Side-chain changes in an antibody Fv modelled against a Blastopirellula protein

The target is a carboxypeptidase regulatory-like domain-containing protein from Blastopirellula, or possibly one domain of it.

Target sequence: MPKTNFTNRKPLCSAARSSLWVCGLLAFAGCGGSTYDVAPVKGQVTLDGEPIPQTSVMFLPDSGRPAVAITDEQGNYELAYTRDSRGAPPGIYRVEISTAALLSFPKPSDEKFPARYNTETELVYEVKDEINLIDFHLQKK

Starting Fv: VH: EVQLQQSGTVLARPGASVKMSCEASGYSLSNHIVHWVKQRPGQGLEWIGAIKPAFLFVSYIQKFKGKAKLTAVTSTTSVYMELSSLTNEDSAVYYCTLFDNKTGRAYWGQGTLVTVSA VL: EIVLTQSPVTLSVTPGDSVSLSCRASRDIDSYFHWFQQTSHESPRLLIKYATELASGIPSRFSGSGSGTDFTLSINSVETEDFGMYFCQQGYGHLYTFGGGTKLEIK

This is the structural model for those sequences.
């Protein structure tokens, strides 16, 4: 599902050559802009060292669309932003990790992760304008 | 208070497709699982499937795989069900419903009547 | 697919009677089991969740029991608004199913 990678293959400030003489800082202005509209995010979820499959991973921005994933049999995930794009826009996210989030009538025992990782999440991560490898090695206590 | 509003009655011919909606007024569906249920006249309830819009997560009972397609829009105040290759057996009322774990309450739409006739 | 078999198909009673409705699952579903009521021409409503927990706003004359494969809905002193259809539902995992229903009708 990942979109075309917008890797910046332009020579760093080859365009800046045009103004490098005038001002060093302004000489680099021509290299601005983002590499990724939606930056790739991958990683693994473990609880007390055990990879946890079928776990929902939600990256919640301050506003706008969340990015989401469900872990595979090895606890690995790759965020999806839309059906056609994988990752999340660069920015700061609150992250919720939950085994019960995909159940309509969850019992308390269906949630394997402490509330500090989901309903009362303390997880805050930055998605950088690059390929992001973000693991969640979480503890029950 | 959640209120689920479903789209109106559909009259369709065999072989056609129909797409119906379920909309929550003033309530985000993004973190909720919305279920779809079929009820033929004078018959019981059949569970079709469910969607969690924020996750684009969809599940279907085997009978409805390939018959029903659940979708949601980016705004996540509406979810949709499309039924394809309609037959007389698809003539039914179709409900959307969700359970809100925080309130402990279940909410049901009013139902959408689909009538398939030649 | 987990099959739920409800019995009886129909119960005819007089208001004030106490009744029990049965639902049997084709496999052990623990307590991932719920009861719904549907009275004439209205959307269903949740009565009992997790086999035994009374849903919000449901009168205490309704109660549920059972676990595993055998489940019972009890109505102590049936009232006129209780007549209608009752459906059991299982939610073991991601796939849900309903029982065929029991009709509670006035004798």
């Amino acid at each position: 599902m990942p979109k075309t990678n917008f890797t910046n293959r332009k020579p760093l400030c080859s365009a800046a050559r045009s103004s490098l003489w005038v001002c060093g800082l302004l000489a680099f202005a021509g290299c601005g802009g983002s590499t990724y509209d939606v930056a790739p995010v991958k990683g693994q979820v473990t609880l007390d060292g055990e990879p946890i499959p079928q776990t929902s991973v939600m990256f919640l921005p301050d506003s706008g669309r969340p990015a989401v994933a469900i872990t595979d049999e090895q606890g690995n995930y790759e965020l999806a932003y839309t059906r056609d794009s994988r990752g999340a826009p660069p920015g700061i996210y609150r992250v919720e990790i939950s085994t019960a989030a995909l159940l309509s009538f969850p019992k308390p025992s269906d949630e394997k992760f402490p509330a500090r990782y989901n309903t009362e999440t303390e997880l805050v991560y930055e998605v950088k304008d690059e390929i992001n490898l973000i693991d969640f090695h979480l503890q029950k206590k | 208070e959640v209120q689920l509003q479903q789209s109106g009655t559909v009259l369709a011919r065999p072989g056609a497709s129909v797409k119906m909606s379920c909309e929550a007024s003033g309530y985000s569906l993004s973190n909720h699982i919305v279920h779809w249920v079929k009820q033929r006249p004078g018959q019981g309830l059949e569970w079709i499937g469910a969607i969690k819009p924020a996750f684009l997560f969809v599940s279907y009972i085997q009978k409805f795989k390939g018959k029903a397609k659940l979708t949601a829009v980016t705004s996540t105040t509406s979810v949709y069900m499309e039924l394809s290759s309609l037959t007389n057996e698809d003539s039914a009322v179709y409900y959307c419903t969700l359970f809100d774990n925080k309130t402990g309450r279940a909410y049901w739409g009013q139902g959408t009547l689909v009538t398939v006739s030649a | 697919e987990i099959v739920l078999t409800q019995s009886p198909v129909t119960l005819s009673v007089t208001p004030g009677d106490s009744v029990s409705l049965s639902c049997r699952a084709s496999r052990d579903i623990d307590s991932y089991f719920h009861w719904f009521q549907q009275t004439s021409h209205e959307s269903p409503r949740l009565l009992i969740k997790y086999a035994t927990e009374l849903a919000s706003g449901i009168p205490s004359r309704f109660s549920g029991s059972g676990s595993g494969t055998d489940f019972t809905l009890s109505i102590n002193s049936v009232e006129t608004e209780d007549f209608g259809m009752y459906f059991c539902q299982q939610g073991y995992g991601h796939l849900y199913t309903f029982g065929g229903g029991t009709k509670l009708e006035i004798k």

The site comprises a loop running from Ala101 to Lys107, the helical residue Asp110, and an adjoining surface that includes the strand residues Ser56, Met58 and Val68. All structures and binding effects described here are computed, and none has been measured.

Numbering is sequential along each chain. Antibody residues are marked heavy-chain or light-chain, and unmarked residues belong to the target. Each mutant is compared with the parent, the best design up to that point.

The first mutant is light-chain H94S, in CDR-L3, where the histidine only grazes Leu102 and Leu103. It scores level with the parent and is set aside. The serine makes no lasting contact, suggesting that the histidine contributes little in this pose.

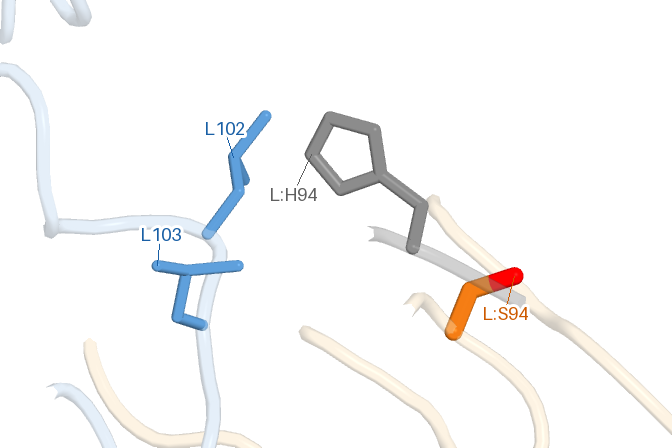
Light-chain H94S beside Leu102 and Leu103, with the old side chain gray, the new one orange and target residues blue. Throughout, dashed lines are the polar contacts of just the one model drawn; the text follows the consensus of the predictions, so the two can differ.

Heavy-chain F57A + light-chain G93D alters a CDR-H2 ring that brushes Ile70 and a CDR-L3 glycine that brushes Leu103. Again the mutant scores about the same, and the parent stays. Neither new residue holds on to the target, and the original contacts were probably too marginal to be missed.

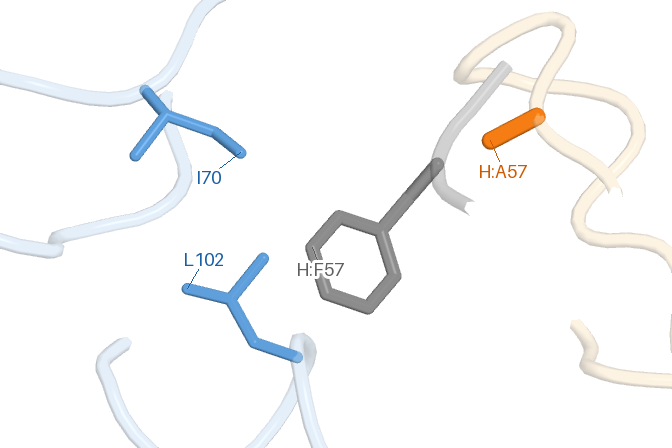
Heavy-chain F57A, with Ile70 and Leu102.

In heavy-chain I33S + light-chain Y32F, the CDR-H1 isoleucine being replaced lies against Leu102, Leu103 and Ser104, while the CDR-L1 tyrosine touches Lys107 and hydrogen-bonds to Asp110. The pair scores far below the parent. No reliable pose emerges. Losing nonpolar bulk beside the leucines, the hydroxyl available to Asp110, or both could be responsible.

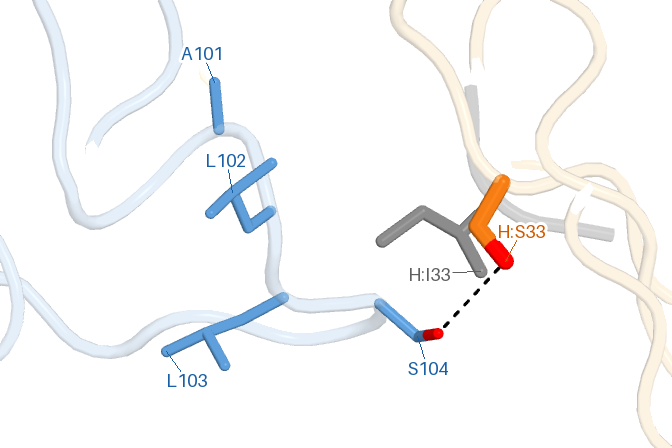
Heavy-chain I33S, with Ala101, Leu102, Leu103 and Ser104.

Heavy-chain I33M + light-chain Y50N changes the same isoleucine along with a CDR-L2 tyrosine that lies along Phe105, Pro106 and Lys107 and hydrogen-bonds to their backbone. This mutant scores far above the parent and replaces it. The methionine rests on Leu102 alone, and the asparagine keeps the Phe105 backbone bond and touches Lys107. Elsewhere, heavy-chain Leu56 gains Val68 and Ala80, and heavy-chain Phe55 trades Val68 for Ala101. A flexible side chain and a smaller one may let the Fv settle differently, but their effects cannot be separated.

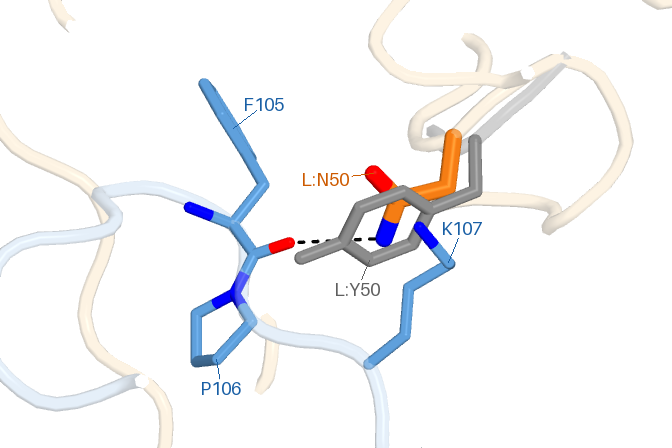
Light-chain Y50N, with Phe105, Pro106 and Lys107 and the old binder overlaid on the new pose.

Next comes heavy-chain F57L + light-chain Y96N. The phenylalanine now sits against Ile70 and Leu102, and the CDR-L3 tyrosine hydrogen-bonds to Ser104. The result falls far below the parent. The leucine scarcely reaches Leu102, the asparagine has no stable partner, and heavy-chain Met33 loses Leu102. Both replacements are likely too short to do the work of the rings.

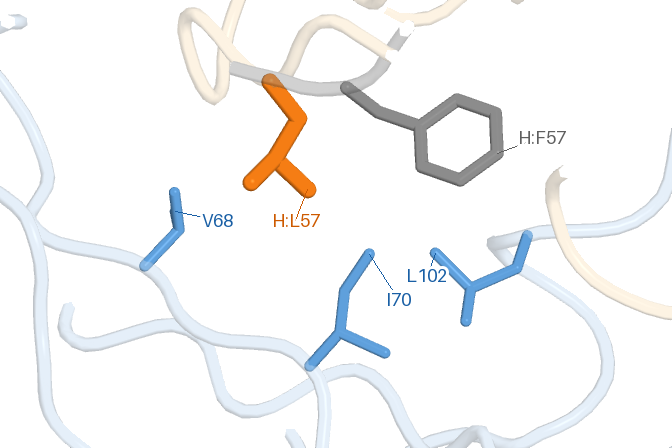
Heavy-chain F57L, with Val68, Ile70 and Leu102.

Heavy-chain A54I enlarges a CDR-H2 alanine in faint contact with Met58 and Val68. It scores above the parent and is carried forward. The isoleucine packs against Met58, and heavy-chain Phe55 regains Val68. The added nonpolar bulk probably fills space that alanine leaves open.

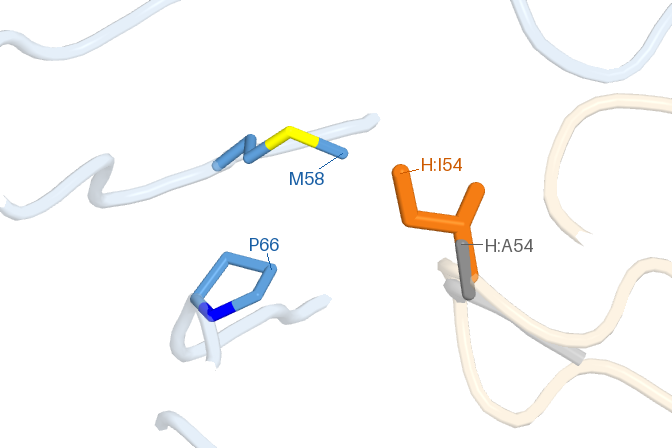
Heavy-chain A54I, with Met58 and Pro66.

Heavy-chain H35Y + light-chain H34L exchanges two histidines, the first hydrogen-bonded to Ser104 and the second lying against Phe105. The mutant scores far below the parent. Both new residues keep those partners, but Phe105 loses its contacts with light-chain Leu46 and Lys49 and its backbone bond to light-chain Asn50. The altered shapes may unseat the loop.

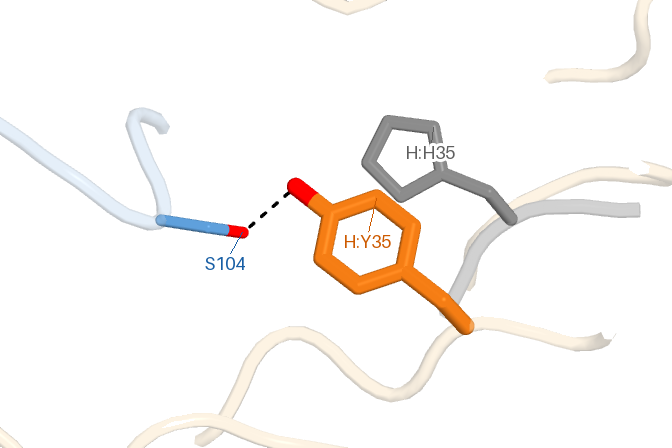
Heavy-chain H35Y, with Ser104.

Heavy-chain F55Y + L56V acts on neighbours in CDR-H2. The phenylalanine covers Ser56, Met58, Val68, Ala101 and Leu102, and the leucine meets Val68, Ala80 and Thr82. Together the changes score far below the parent. The tyrosine retains only Met58 and Leu102, and the valine touches Arg65 instead of the leucine's partners. A hydroxyl may fit poorly on this largely nonpolar patch, and valine may lack the reach.

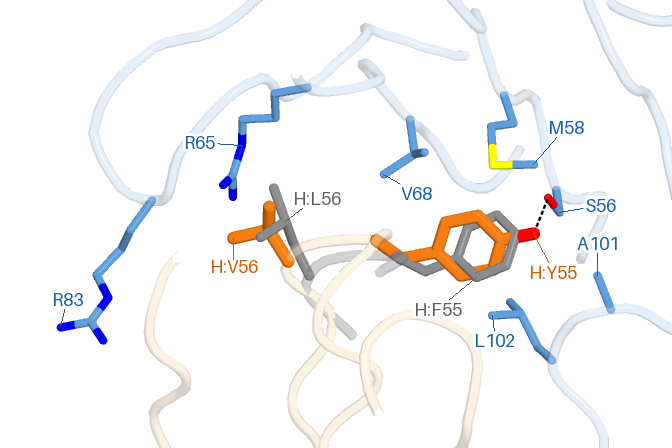
Heavy-chain F55Y + L56V, with Ser56, Met58, Arg65, Val68, Arg83, Ala101 and Leu102.

Heavy-chain F55E + F57M replaces the ring over the Met58 patch and the ring against Ile70 and Leu102. This mutant also lands far below the parent. The glutamate hydrogen-bonds to Ser56 but otherwise touches only Leu102, and the methionine keeps only Ile70. A hydrogen bond probably cannot repay the lost packing and the cost of a charge among nonpolar groups.

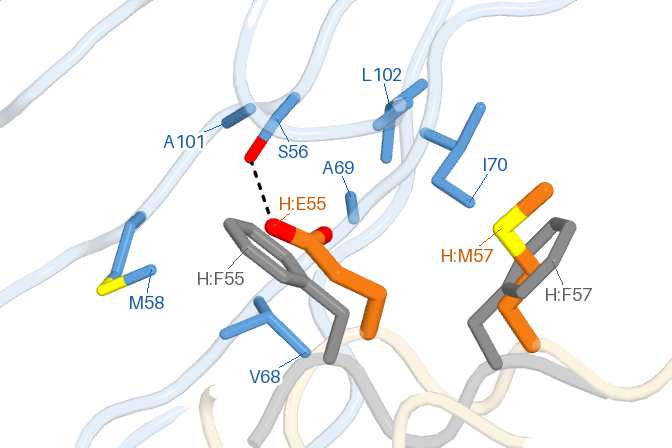
Heavy-chain F55E + F57M, with Ser56, Met58, Val68, Ile70, Ala101 and Leu102.

Heavy-chain F99L + light-chain H94Q changes a CDR-H3 ring that meets Phe105 and the histidine that by now rests on Leu102. It scores below the parent. The leucine still touches Phe105, but the glutamine only skims Leu102, and light-chain Tyr96 loses its bond to Ser104. Either ring may fit the loop more closely than its replacement.

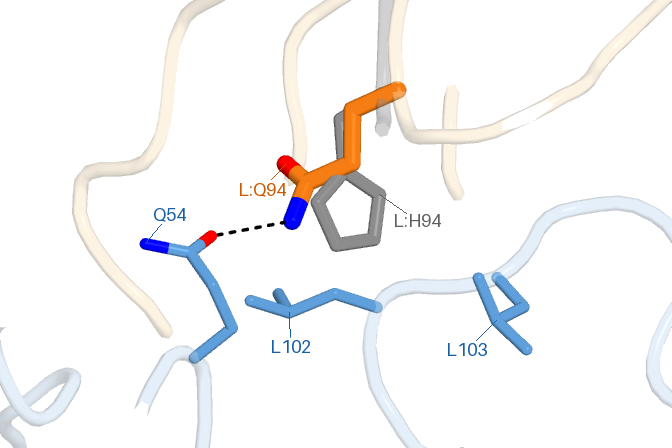
Light-chain H94Q, with Gln54, Leu102 and Leu103.

In heavy-chain L56F + light-chain S31H, the outgoing leucine contacts Val68, Ala80 and Thr82, and the CDR-L1 serine just reaches Lys107. The mutant scores on a par with the parent, which is retained. The phenylalanine adds Tyr81 and Arg83, while the histidine lies against Lys107 and hydrogen-bonds to Asp110. These extra contacts do not explain the flat result.

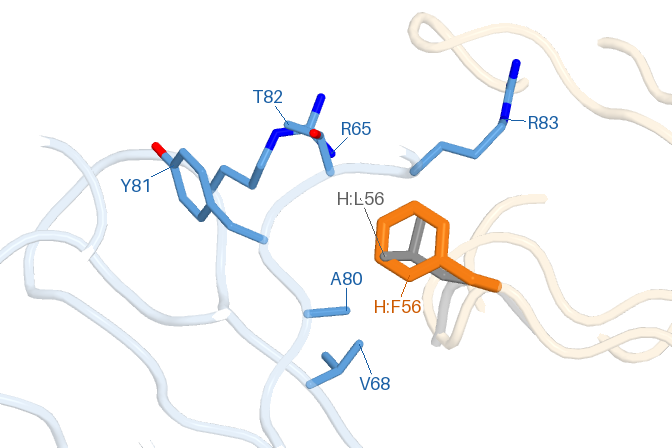
Heavy-chain L56F, with Arg65, Val68, Ala80, Tyr81, Thr82 and Arg83.

Heavy-chain F57M + F99V replaces the ring on Ile70 and Leu102 and the ring on Phe105. The combination scores far below the parent. The valine still meets Phe105, but the methionine hardly touches Ile70, and heavy-chain Met33, Phe55 and Leu56 each lose a partner. Removing both aromatic groups plausibly loosens the wider heavy-chain interface.

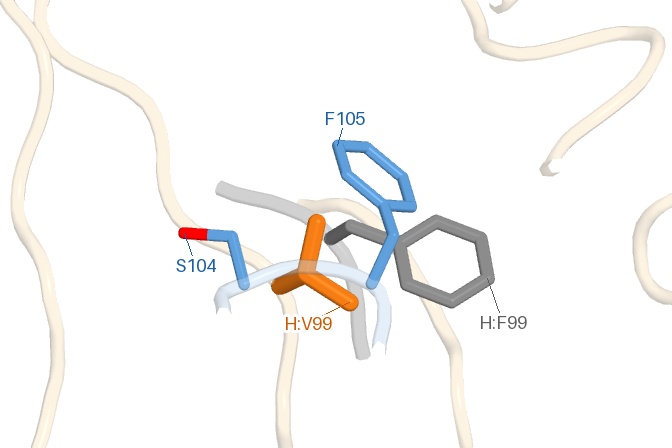
Heavy-chain F99V, with Ser104 and Phe105.

Light-chain G93I adds a side chain where the glycine has no persistent target contact. It scores much like the parent and is not kept. The isoleucine only brushes Gln54, so the position seems peripheral.

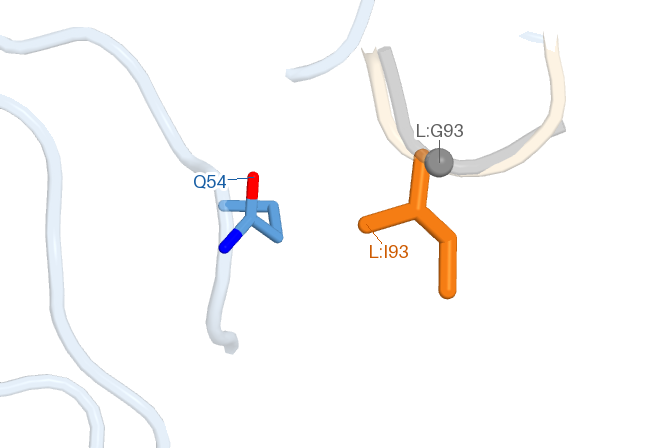
Light-chain G93I, with Gln54.

Heavy-chain F57D + light-chain S31P again changes the ring against Ile70 and Leu102, together with the serine near Lys107. It scores far below the parent. The complex has no dependable pose to inspect. A carboxylate would suit those nonpolar neighbours poorly, and proline could also distort CDR-L1.

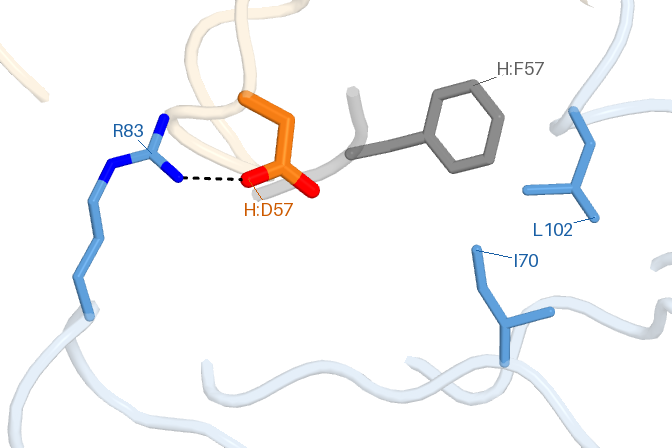
Heavy-chain F57D, with Ile70, Arg83 and Leu102.

Heavy-chain I54A + light-chain H94R reverts the isoleucine on Met58 and replaces the histidine on Leu102. The mutant comes in below the parent. The arginine keeps Leu102 and hydrogen-bonds to Gln54, but the alanine only grazes Met58, Pro66 and Val68. Given the earlier gain from heavy-chain A54I alone, the reversion is the likelier cause.

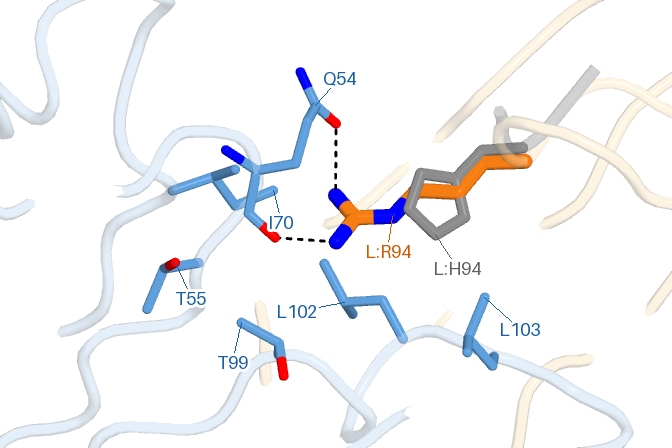
Light-chain H94R, with Gln54, Thr55, Ile70, Thr99, Leu102 and Leu103.

Heavy-chain F55L + F99Y changes the ring spanning Ser56, Met58, Val68, Ala101 and Leu102 and the ring against Phe105. It scores above the parent and takes its place. The leucine keeps all those partners except Ala101, and the tyrosine stays on Phe105. Preserving nonpolar character at one site and a ring at the other may explain why the pair is tolerated, but the contacts do not account for the gain or assign it to either change.

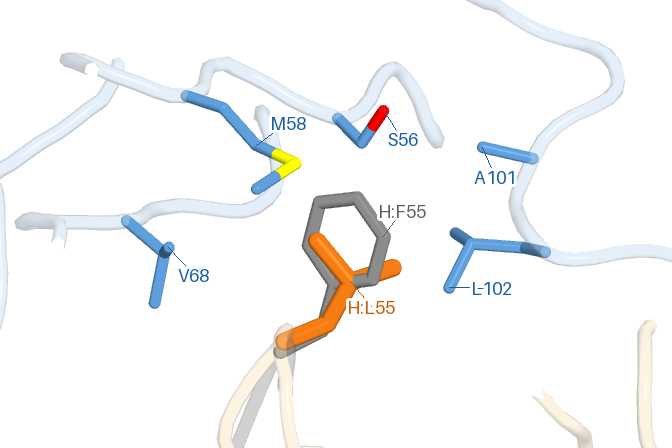
Heavy-chain F55L, with Ser56, Met58, Val68, Ala101 and Leu102.

This last mutant is the best overall and scores far above the starting Fv, with a confidently predicted interface. It carries heavy-chain I33M + A54I + F55L + F99Y and light-chain Y50N.

Final Fv: VH: EVQLQQSGTVLARPGASVKMSCEASGYSLSNHMVHWVKQRPGQGLEWIGAIKPILLFVSYIQKFKGKAKLTAVTSTTSVYMELSSLTNEDSAVYYCTLYDNKTGRAYWGQGTLVTVSA VL: EIVLTQSPVTLSVTPGDSVSLSCRASRDIDSYFHWFQQTSHESPRLLIKNATELASGIPSRFSGSGSGTDFTLSINSVETEDFGMYFCQQGYGHLYTFGGGTKLEIK

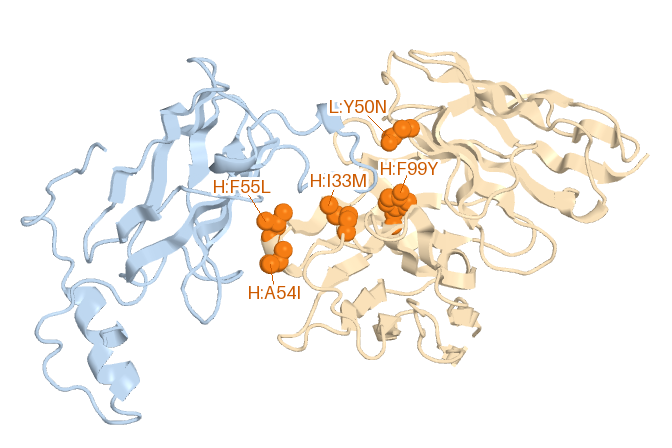
The final complex, with the target pale blue, the Fv pale orange and side chains that differ from the start as orange spheres.

The predictions favor a nonpolar CDR-H2 over Met58, Val68, Ile70 and Leu102: isoleucine at heavy-chain 54, leucine or phenylalanine at 55 and 56, and phenylalanine at 57 once the pose brings it against the target. Of these preferences, only the first rests on an isolated change. Along the loop, they favor heavy-chain Met33 on Leu102, and an aromatic residue at heavy-chain 99 with light-chain His34 around Phe105. The compact light-chain Asn50 bonds to the Phe105 backbone, heavy-chain Lys52 to the Ala101 backbone, heavy-chain His35 and light-chain Tyr96 to Ser104, and light-chain Tyr32 to Asp110.

On the evidence of paired changes, the predictions argue against acidic residues at heavy-chain 55 and 57, against non-aromatic residues at heavy-chain 99, and against giving up the hydrogen-bonding tyrosines. Extra contacts at the rim, such as those to Gln54, Tyr81 or Arg83, bring no evident gain in predicted binding.